Student: The target is the pyrroloquinoline quinone biosynthesis protein PqqD from unclassified Candidatus Omnitrophota, and the binder is a minibinder of 90 residues.
Target sequence: MVSLENKFIRNNDIAWRVIDGEALVVSPKDSLIYPLNDVGARIWELLDGKRTVSDIASIICGEFEGDGKAIQDDVMDFIEDLSKAGLVNGAS
Starting binder sequence: MKEELIELLEKFLESFIVPEYGEEGEELLEELENGDFSKEIFRKLLKFLIKTARKLVELRKNGKDSPEVQKELKLAFELVMVLDEEFDKQ

In silico complex, binder last:
Amino acid sequence: MVSLENKFIRNNDIAWRVIDGEALVVSPKDSLIYPLNDVGARIWELLDGKRTVSDIASIICGEFEGDGKAIQDDVMDFIEDLSKAGLVNGAS
Amino acid sequence: MKEELIELLEKFLESFIVPEYGEEGEELLEELENGDFSKEIFRKLLKFLIKTARKLVELRKNGKDSPEVQKELKLAFELVMVLDEEFDKQ
Repeated sequence: MVSLENKFIRNNDIAWRVIDGEALVVSPKDSLIYPLNDVGARIWELLDGKRTVSDIASIICGEFEGDGKAIQDDVMDFIEDLSKAGLVNGAS
Repeated sequence: MKEELIELLEKFLESFIVPEYGEEGEELLEELENGDFSKEIFRKLLKFLIKTARKLVELRKNGKDSPEVQKELKLAFELVMVLDEEFDKQ
């Protein structure tokens, strides 16, 4: 469902805070809290509708250690999970 | 708002679902009860909530969901909502 060429943007209705590189994202829709570790928080910050999934994966590869293909797959899976939870919307 | 934050944290800590963070939680509660509502205490509380919520979500995903896990996640949600309002007022 998520492709490397897609762009996603955080839903305006979602409250969130980044603290010391980690984040809490709160969905009033389902009354749930989504704690994000340092990588997830960074991906979340980059979901501004202007970067493709590929662009985000490249940035994460430059900032964190790990296998580039595995990071790309993890970024795609993570964004799909956010989309299914209603936390982000497709931008393009 | 201050009183609501203290009450919610008290309820959150009543359960021993995440006992490895219980002492940290009690220390934060004591700080709030002593009147410390600084941004530094709010940062510590948010960090505590992040790691505690991560443990609770892990339990849910691993098939160990329970009424207690659901209650704790709901309380964490309420805590974050109150903290978010108070943090912006600082």
Are the structures and rankings measured?

Tutor: No. Every structure and every verdict here is computed, a forecast of interface quality with no experiment behind it.

Student: The first candidate carries A53W and F87Y. Is the pair an upgrade over the starting design for binding?

Tutor: No, it's a predicted downgrade, so the start remains the best design so far. Ala53, in the binder's third helix, sits against the target's Ile33 and Pro35. Phe87, in the fourth helix, lies on the target's Arg17. The model gives no trustworthy placement for the variant, so its new contacts can't be read. Trp is far bulkier than Ala, and crowding at 53 is a plausible cause, but the two substitutions aren't separated.

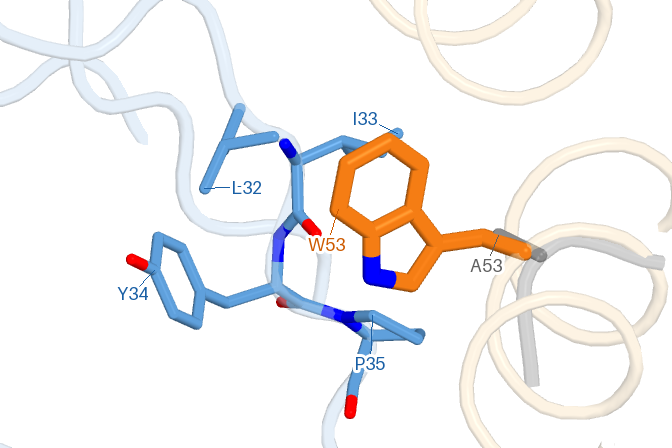
A53W laid onto the earlier design's pose, near the target's Leu32, Ile33, Tyr34 and Pro35, with the old side chain gray, the new one orange and the target blue. Throughout, dashed lines are the polar contacts of just the one model drawn; a bond that most other predictions lack is treated as absent in the text.

Student: Next, A53M with D88W. Would swapping the best design so far for this variant improve our hit against the target?

Tutor: No, the prediction is a setback, and the start stays in place. Met53 is again larger than the Ala that rests on Ile33 and Pro35. Asp88, in the fourth helix, forms a salt bridge with the target's Arg17, and Trp has no charge to replace it. Either change could be to blame. The pose is again too uncertain to show what the new side chains touch.

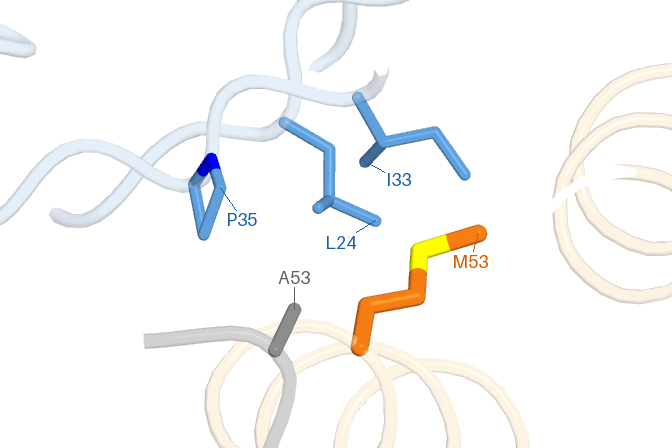
A53M beside the target's Leu24, Ile33 and Pro35.

Student: Then L49M alone. Does it impair binding of this binder to the target?

Tutor: No, it is predicted to improve binding, and L49M is carried forward. Residue 49 is in the third helix, at the margin of the interface. Leu49 only grazes the target's Leu24, and Met49 does the same. The contacts therefore don't explain the gain.

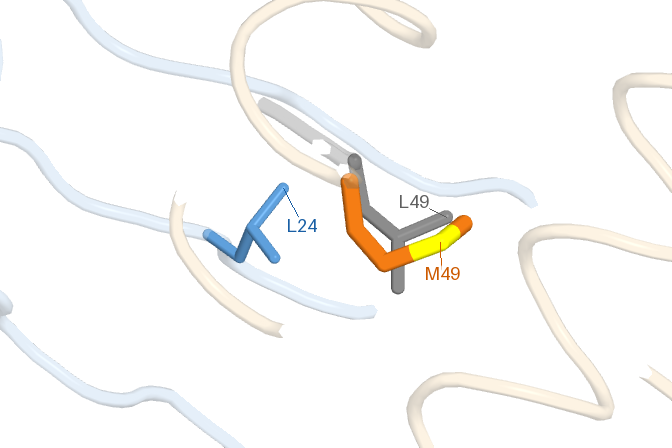
L49M near the target's Leu24.

Student: On that design, M49F and L73Y go in together. Do they raise, lower or preserve binding to the target?

Tutor: They preserve it, by prediction, so neither is kept. Phe49 still just brushes Leu24. Tyr73, in the fourth helix, does more than Leu73 did: it rests on the target's Leu32 and Ile33, and its side chain hydrogen-bonds to the backbone of Ile33. Yet the binder's Phe77 lets go of Leu32 and its Val80 lets go of Ile33. The gains and losses may roughly cancel.

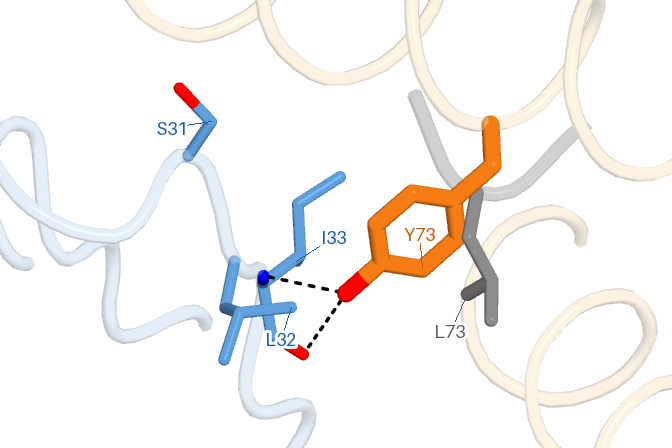
L73Y near the target's Ser31, Leu32 and Ile33.

Student: How would you categorise R54W, F77I and F87W as a set: affinity-enhancing, affinity-reducing or affinity-neutral?

Tutor: Affinity-enhancing, by prediction, and all three join the best design so far. In the third helix, Arg54 gives up a salt bridge with the target's Glu22, while Trp54 covers Pro35, Leu36 and Asn37. In the fourth helix, Ile77 keeps Phe77's contacts with Val26, Ser31 and Leu32 and adds Pro28 and Ile33. Trp87 stays on Arg17 and reaches Ile19. Broader nonpolar contact probably helps, though no single substitution can claim the gain.

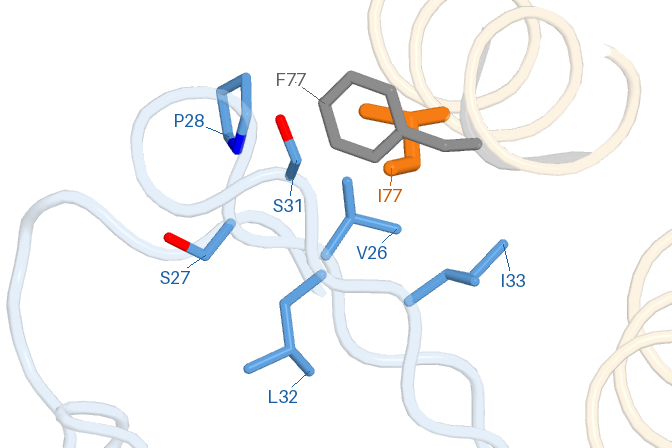
F77I among the target's Val26, Ser27, Pro28, Ser31, Leu32 and Ile33.

Student: Now A53G, L83G and D84N. Does this candidate bind the target more tightly or more loosely than the best design so far?

Tutor: More loosely, according to the prediction, so it is set aside. Gly53 has no side chain and hardly meets Ile33 and Pro35. Leu83, in the fourth helix, has no lasting target contact before or after its change. Asp84 trades its salt bridge with Arg17 for Asn84's hydrogen bonds to Arg17 and to the backbone of the target's Trp16. Two new glycines may loosen the helices, but that is a guess about a mixed set.

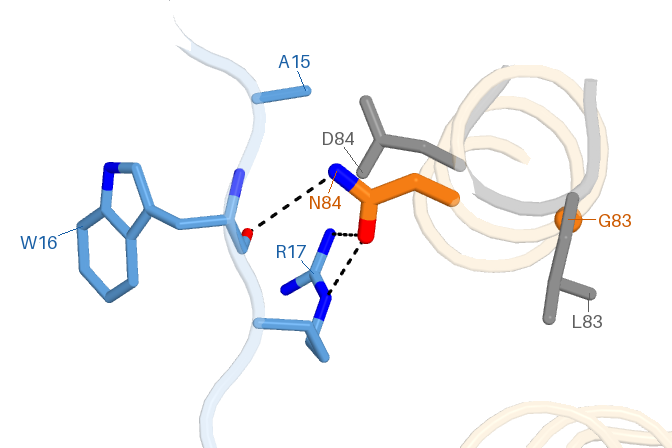
D84N and L83G near the target's Ala15, Trp16 and Arg17.

Student: L46F comes by itself. Is it an upgrade over the best design so far?

Tutor: No, it's a predicted sideways move, and Leu46 stays. In the third helix, Leu46 touches the target's Arg17, Ile19 and Leu24. Phe46 holds the first two but loses Leu24, and the neighbouring Arg43 drops its contact with Ile19. Phe is also nonpolar, so it suits the same greasy patch, which may be why little changes overall.

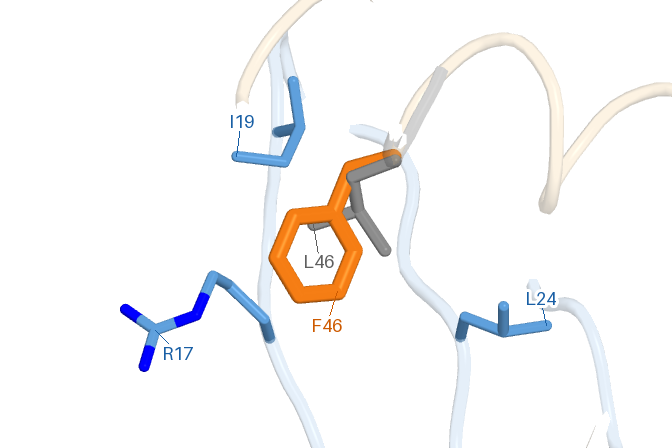
L46F near the target's Arg17, Ile19 and Leu24.

Student: Would swapping in K11E, E27K, E78Q and M81V together improve our hit?

Tutor: No, it's a lateral change by prediction, and none is carried forward. Residues 11, 27 and 78, in the first, second and fourth helices, have no steady contact with the target, whichever side chain they carry. Met81, in the fourth helix, touches Ala15, Val26 and Pro28, while the shorter Val81 keeps only Pro28. That loss evidently costs little in this combination.

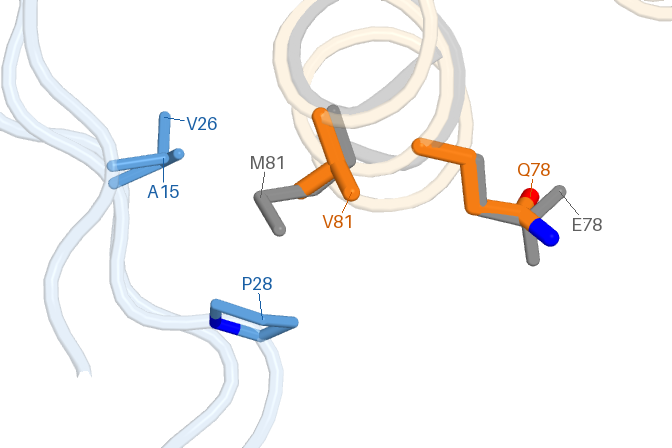
M81V and E78Q near the target's Ala15, Val26 and Pro28.

Student: M81V returns with I6V, K44R and L73K. Does this set impair binding?

Tutor: No, it is predicted to improve binding, and all four substitutions are kept. Val81 again holds only Pro28. Residue 6 in the first helix and residue 44 in the third stay clear of the target. The visible gain is at 73: Leu73 only skims Ile33, whereas Lys73 lies on it and its side chain hydrogen-bonds to the backbone of Ser31. That polar link is a reasonable explanation, but the set isn't taken apart.

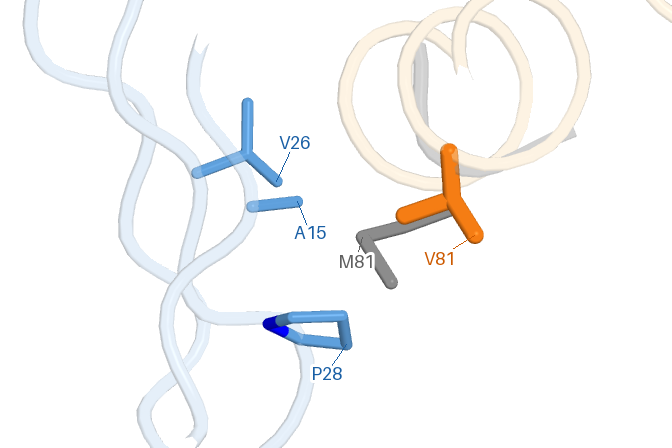
M81V near the target's Ala15, Val26 and Pro28.

Student: I50F is a single substitution. Does it raise, lower or preserve binding?

Tutor: It lowers it, and by a wide margin in the prediction, so Ile50 stays. In the third helix, both Ile50 and Phe50 touch the target's Glu22, Ala23 and Leu24. The damage shows around them: Leu46 loses Leu24, Trp54 loses a hydrogen bond to Glu22, and Trp87 loses Ile19. The larger ring probably pushes its neighbours out of position.

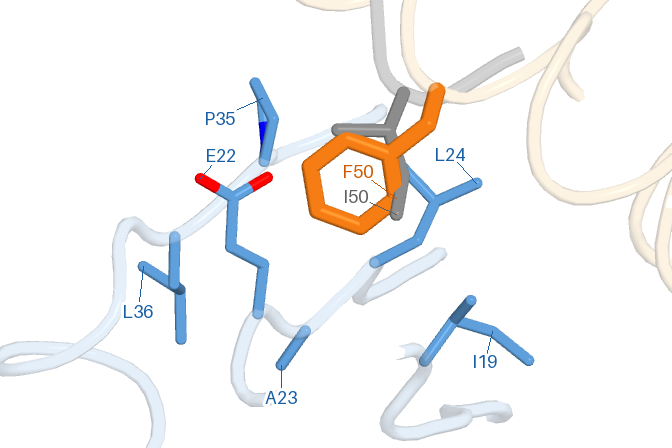
I50F near the target's Ile19, Glu22, Ala23, Leu24, Pro35 and Leu36.

Student: L46F, A53G and D84N now appear as a trio. Affinity-enhancing, affinity-reducing or affinity-neutral?

Tutor: Affinity-enhancing, by prediction, and the trio is carried forward. Phe46 this time keeps Arg17, Ile19 and Leu24. Gly53 only skims Leu24, Ile33 and Pro35. Asn84 swaps the salt bridge with Arg17 for hydrogen bonds to Arg17 and to the backbone of Trp16. Ile50 and Val80 lose Leu24, so the contacts are mixed. L46F made no real difference alone on an earlier background, which suggests that the combination or the background matters.

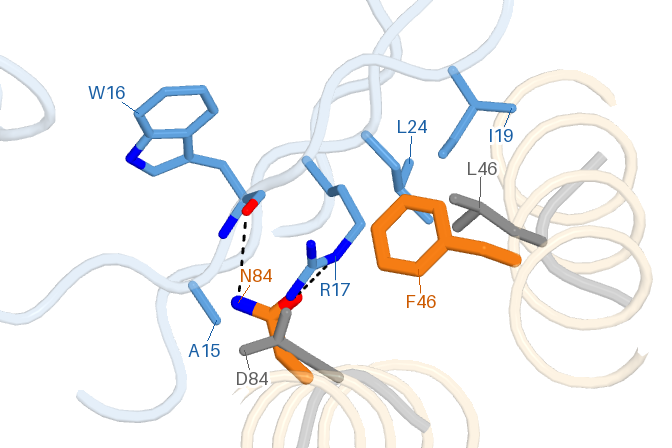
L46F and D84N near the target's Ala15, Trp16, Arg17, Ile19 and Leu24.

Student: With R43F, does the binder hold the target more tightly or more loosely?

Tutor: More loosely, by prediction, so Arg43 stays. In the third helix, Arg43 touches Ile19 and forms a salt bridge with the target's Asp20. Phe43 still contacts both residues, but without a charge. Meanwhile Phe46 loses Leu24 and Trp87 loses Ile19. A bulky nonpolar ring beside a charged residue seems a poor fit here.

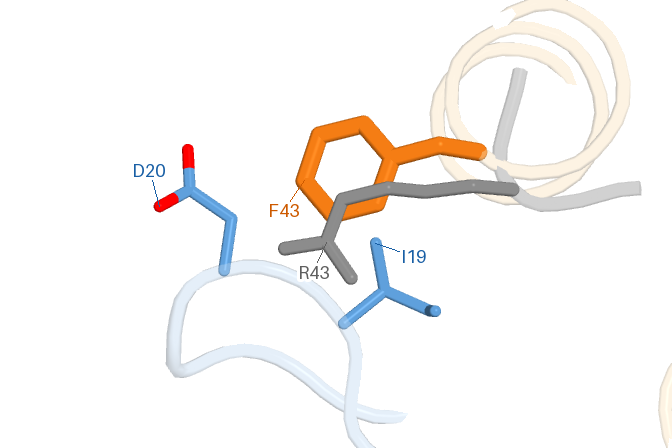
R43F near the target's Ile19 and Asp20.

Student: Is D88F an upgrade over the best design so far?

Tutor: No, it's a predicted downgrade, and Asp88 remains. Phe88 rests on Arg17 but can't form the salt bridge that Asp88 makes there. Phe46 also loses Leu24, and Trp87 loses Ile19. The missing negative charge is the likeliest reason, and it would also fit the poor showing of D88W, which was tested only alongside A53M.

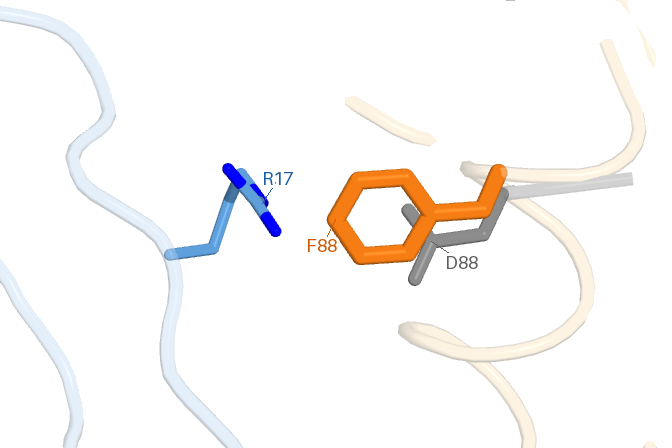
D88F near the target's Arg17.

Student: Would swapping in V6A, I77V and W87K improve our hit?

Tutor: No, the prediction is a severe setback, and all three are dropped. Residue 6 stays away from the target. Val77 loses Ile33 but picks up Val26. Lys87 keeps Arg17 but loses Ile19, and Trp54 loses its hydrogen bond to Glu22. Placing positively charged Lys against positively charged Arg17 is a likely contributor, though its share can't be isolated.

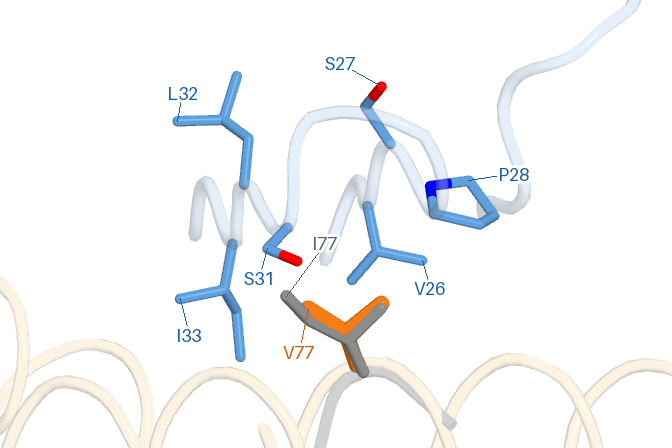
I77V among the target's Val26, Ser27, Pro28, Ser31, Leu32 and Ile33.

Student: Do K47D, V57A, K73I and V81I, taken together, impair binding?

Tutor: Yes, binding is predicted to be impaired, and none is kept. In the third helix, Lys47 touches Ile19 and pairs with Asp20, while Asp47 has no steady contact. Ala57 still meets Pro35, and Ile81 still meets Pro28. Ile73 keeps Ile33 but loses the hydrogen bond to Ser31's backbone. Putting a negative charge near negative Asp20 is a probable part of the trouble, not a proven one.

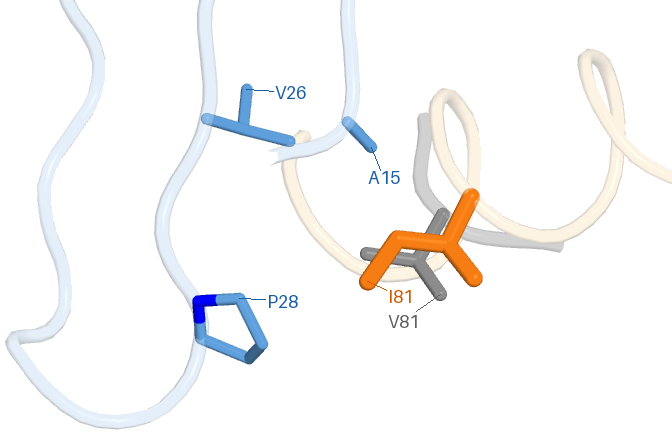
V81I near the target's Ala15, Val26 and Pro28.

Student: And R43E with A76L: do they raise, lower or preserve binding?

Tutor: They raise it, by prediction, and both are carried forward. Glu43 gives up the salt bridge with Asp20 and merely grazes Ile19. In the fourth helix, Ala76 scarcely reaches Ile33, whereas Leu76 covers both Ile33 and Leu24. That added nonpolar contact is the more likely source of the gain, but R43E wasn't tried separately. Trp54 loses its hydrogen bond to Glu22, and Val81 loses Pro28.

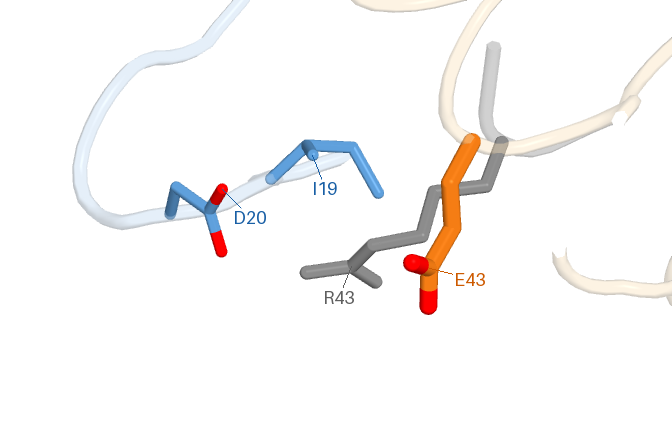
R43E near the target's Ile19 and Asp20.

Student: Which design ends up best overall?

Tutor: This last one, with R43E and A76L added to everything kept before. It is predicted to be far better than the start, with a confident modelled interface.
Final binder sequence: MKEELVELLEKFLESFIVPEYGEEGEELLEELENGDFSKEIFERLFKFMIKTGWKLVELRKNGKDSPEVQKEKKLLIELVVVLNEEWDKQ

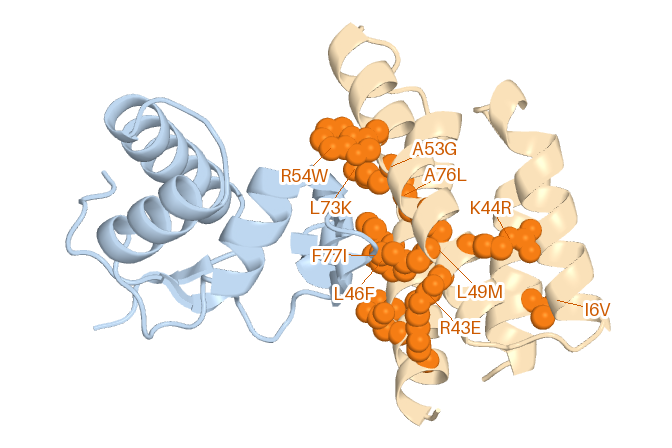
The whole final complex, with the target pale blue, the binder pale orange and the side chains that differ from the start shown as orange spheres.

Student: So what does this target want from a binder?

Tutor: The predictions favor two neighbouring helices, the third and fourth, laid across a mostly nonpolar surface with charged residues at its edge. Nonpolar side chains suit 46, 50, 54, 57, 76, 77 and 80, where they cover Ile19, Leu24, Val26, Ile33 and Pro35. Keep Ile at 50, since Phe there is costly even alone. Small residues look safest at 53: both larger ones fared badly, though always with a partner change, and Gly had mixed results.

Around Arg17, keep Asp at 88. Asn at 84 can work, but it did so only in one of two combinations. Trp at 87 looks better than Lys, with the same caution about combined changes. Lys at 47 suits Asp20, and Lys at 73 can reach Ser31's backbone. Avoid Phe at 43; Glu is tolerated there alongside A76L, so a salt bridge from 43 isn't essential in the model.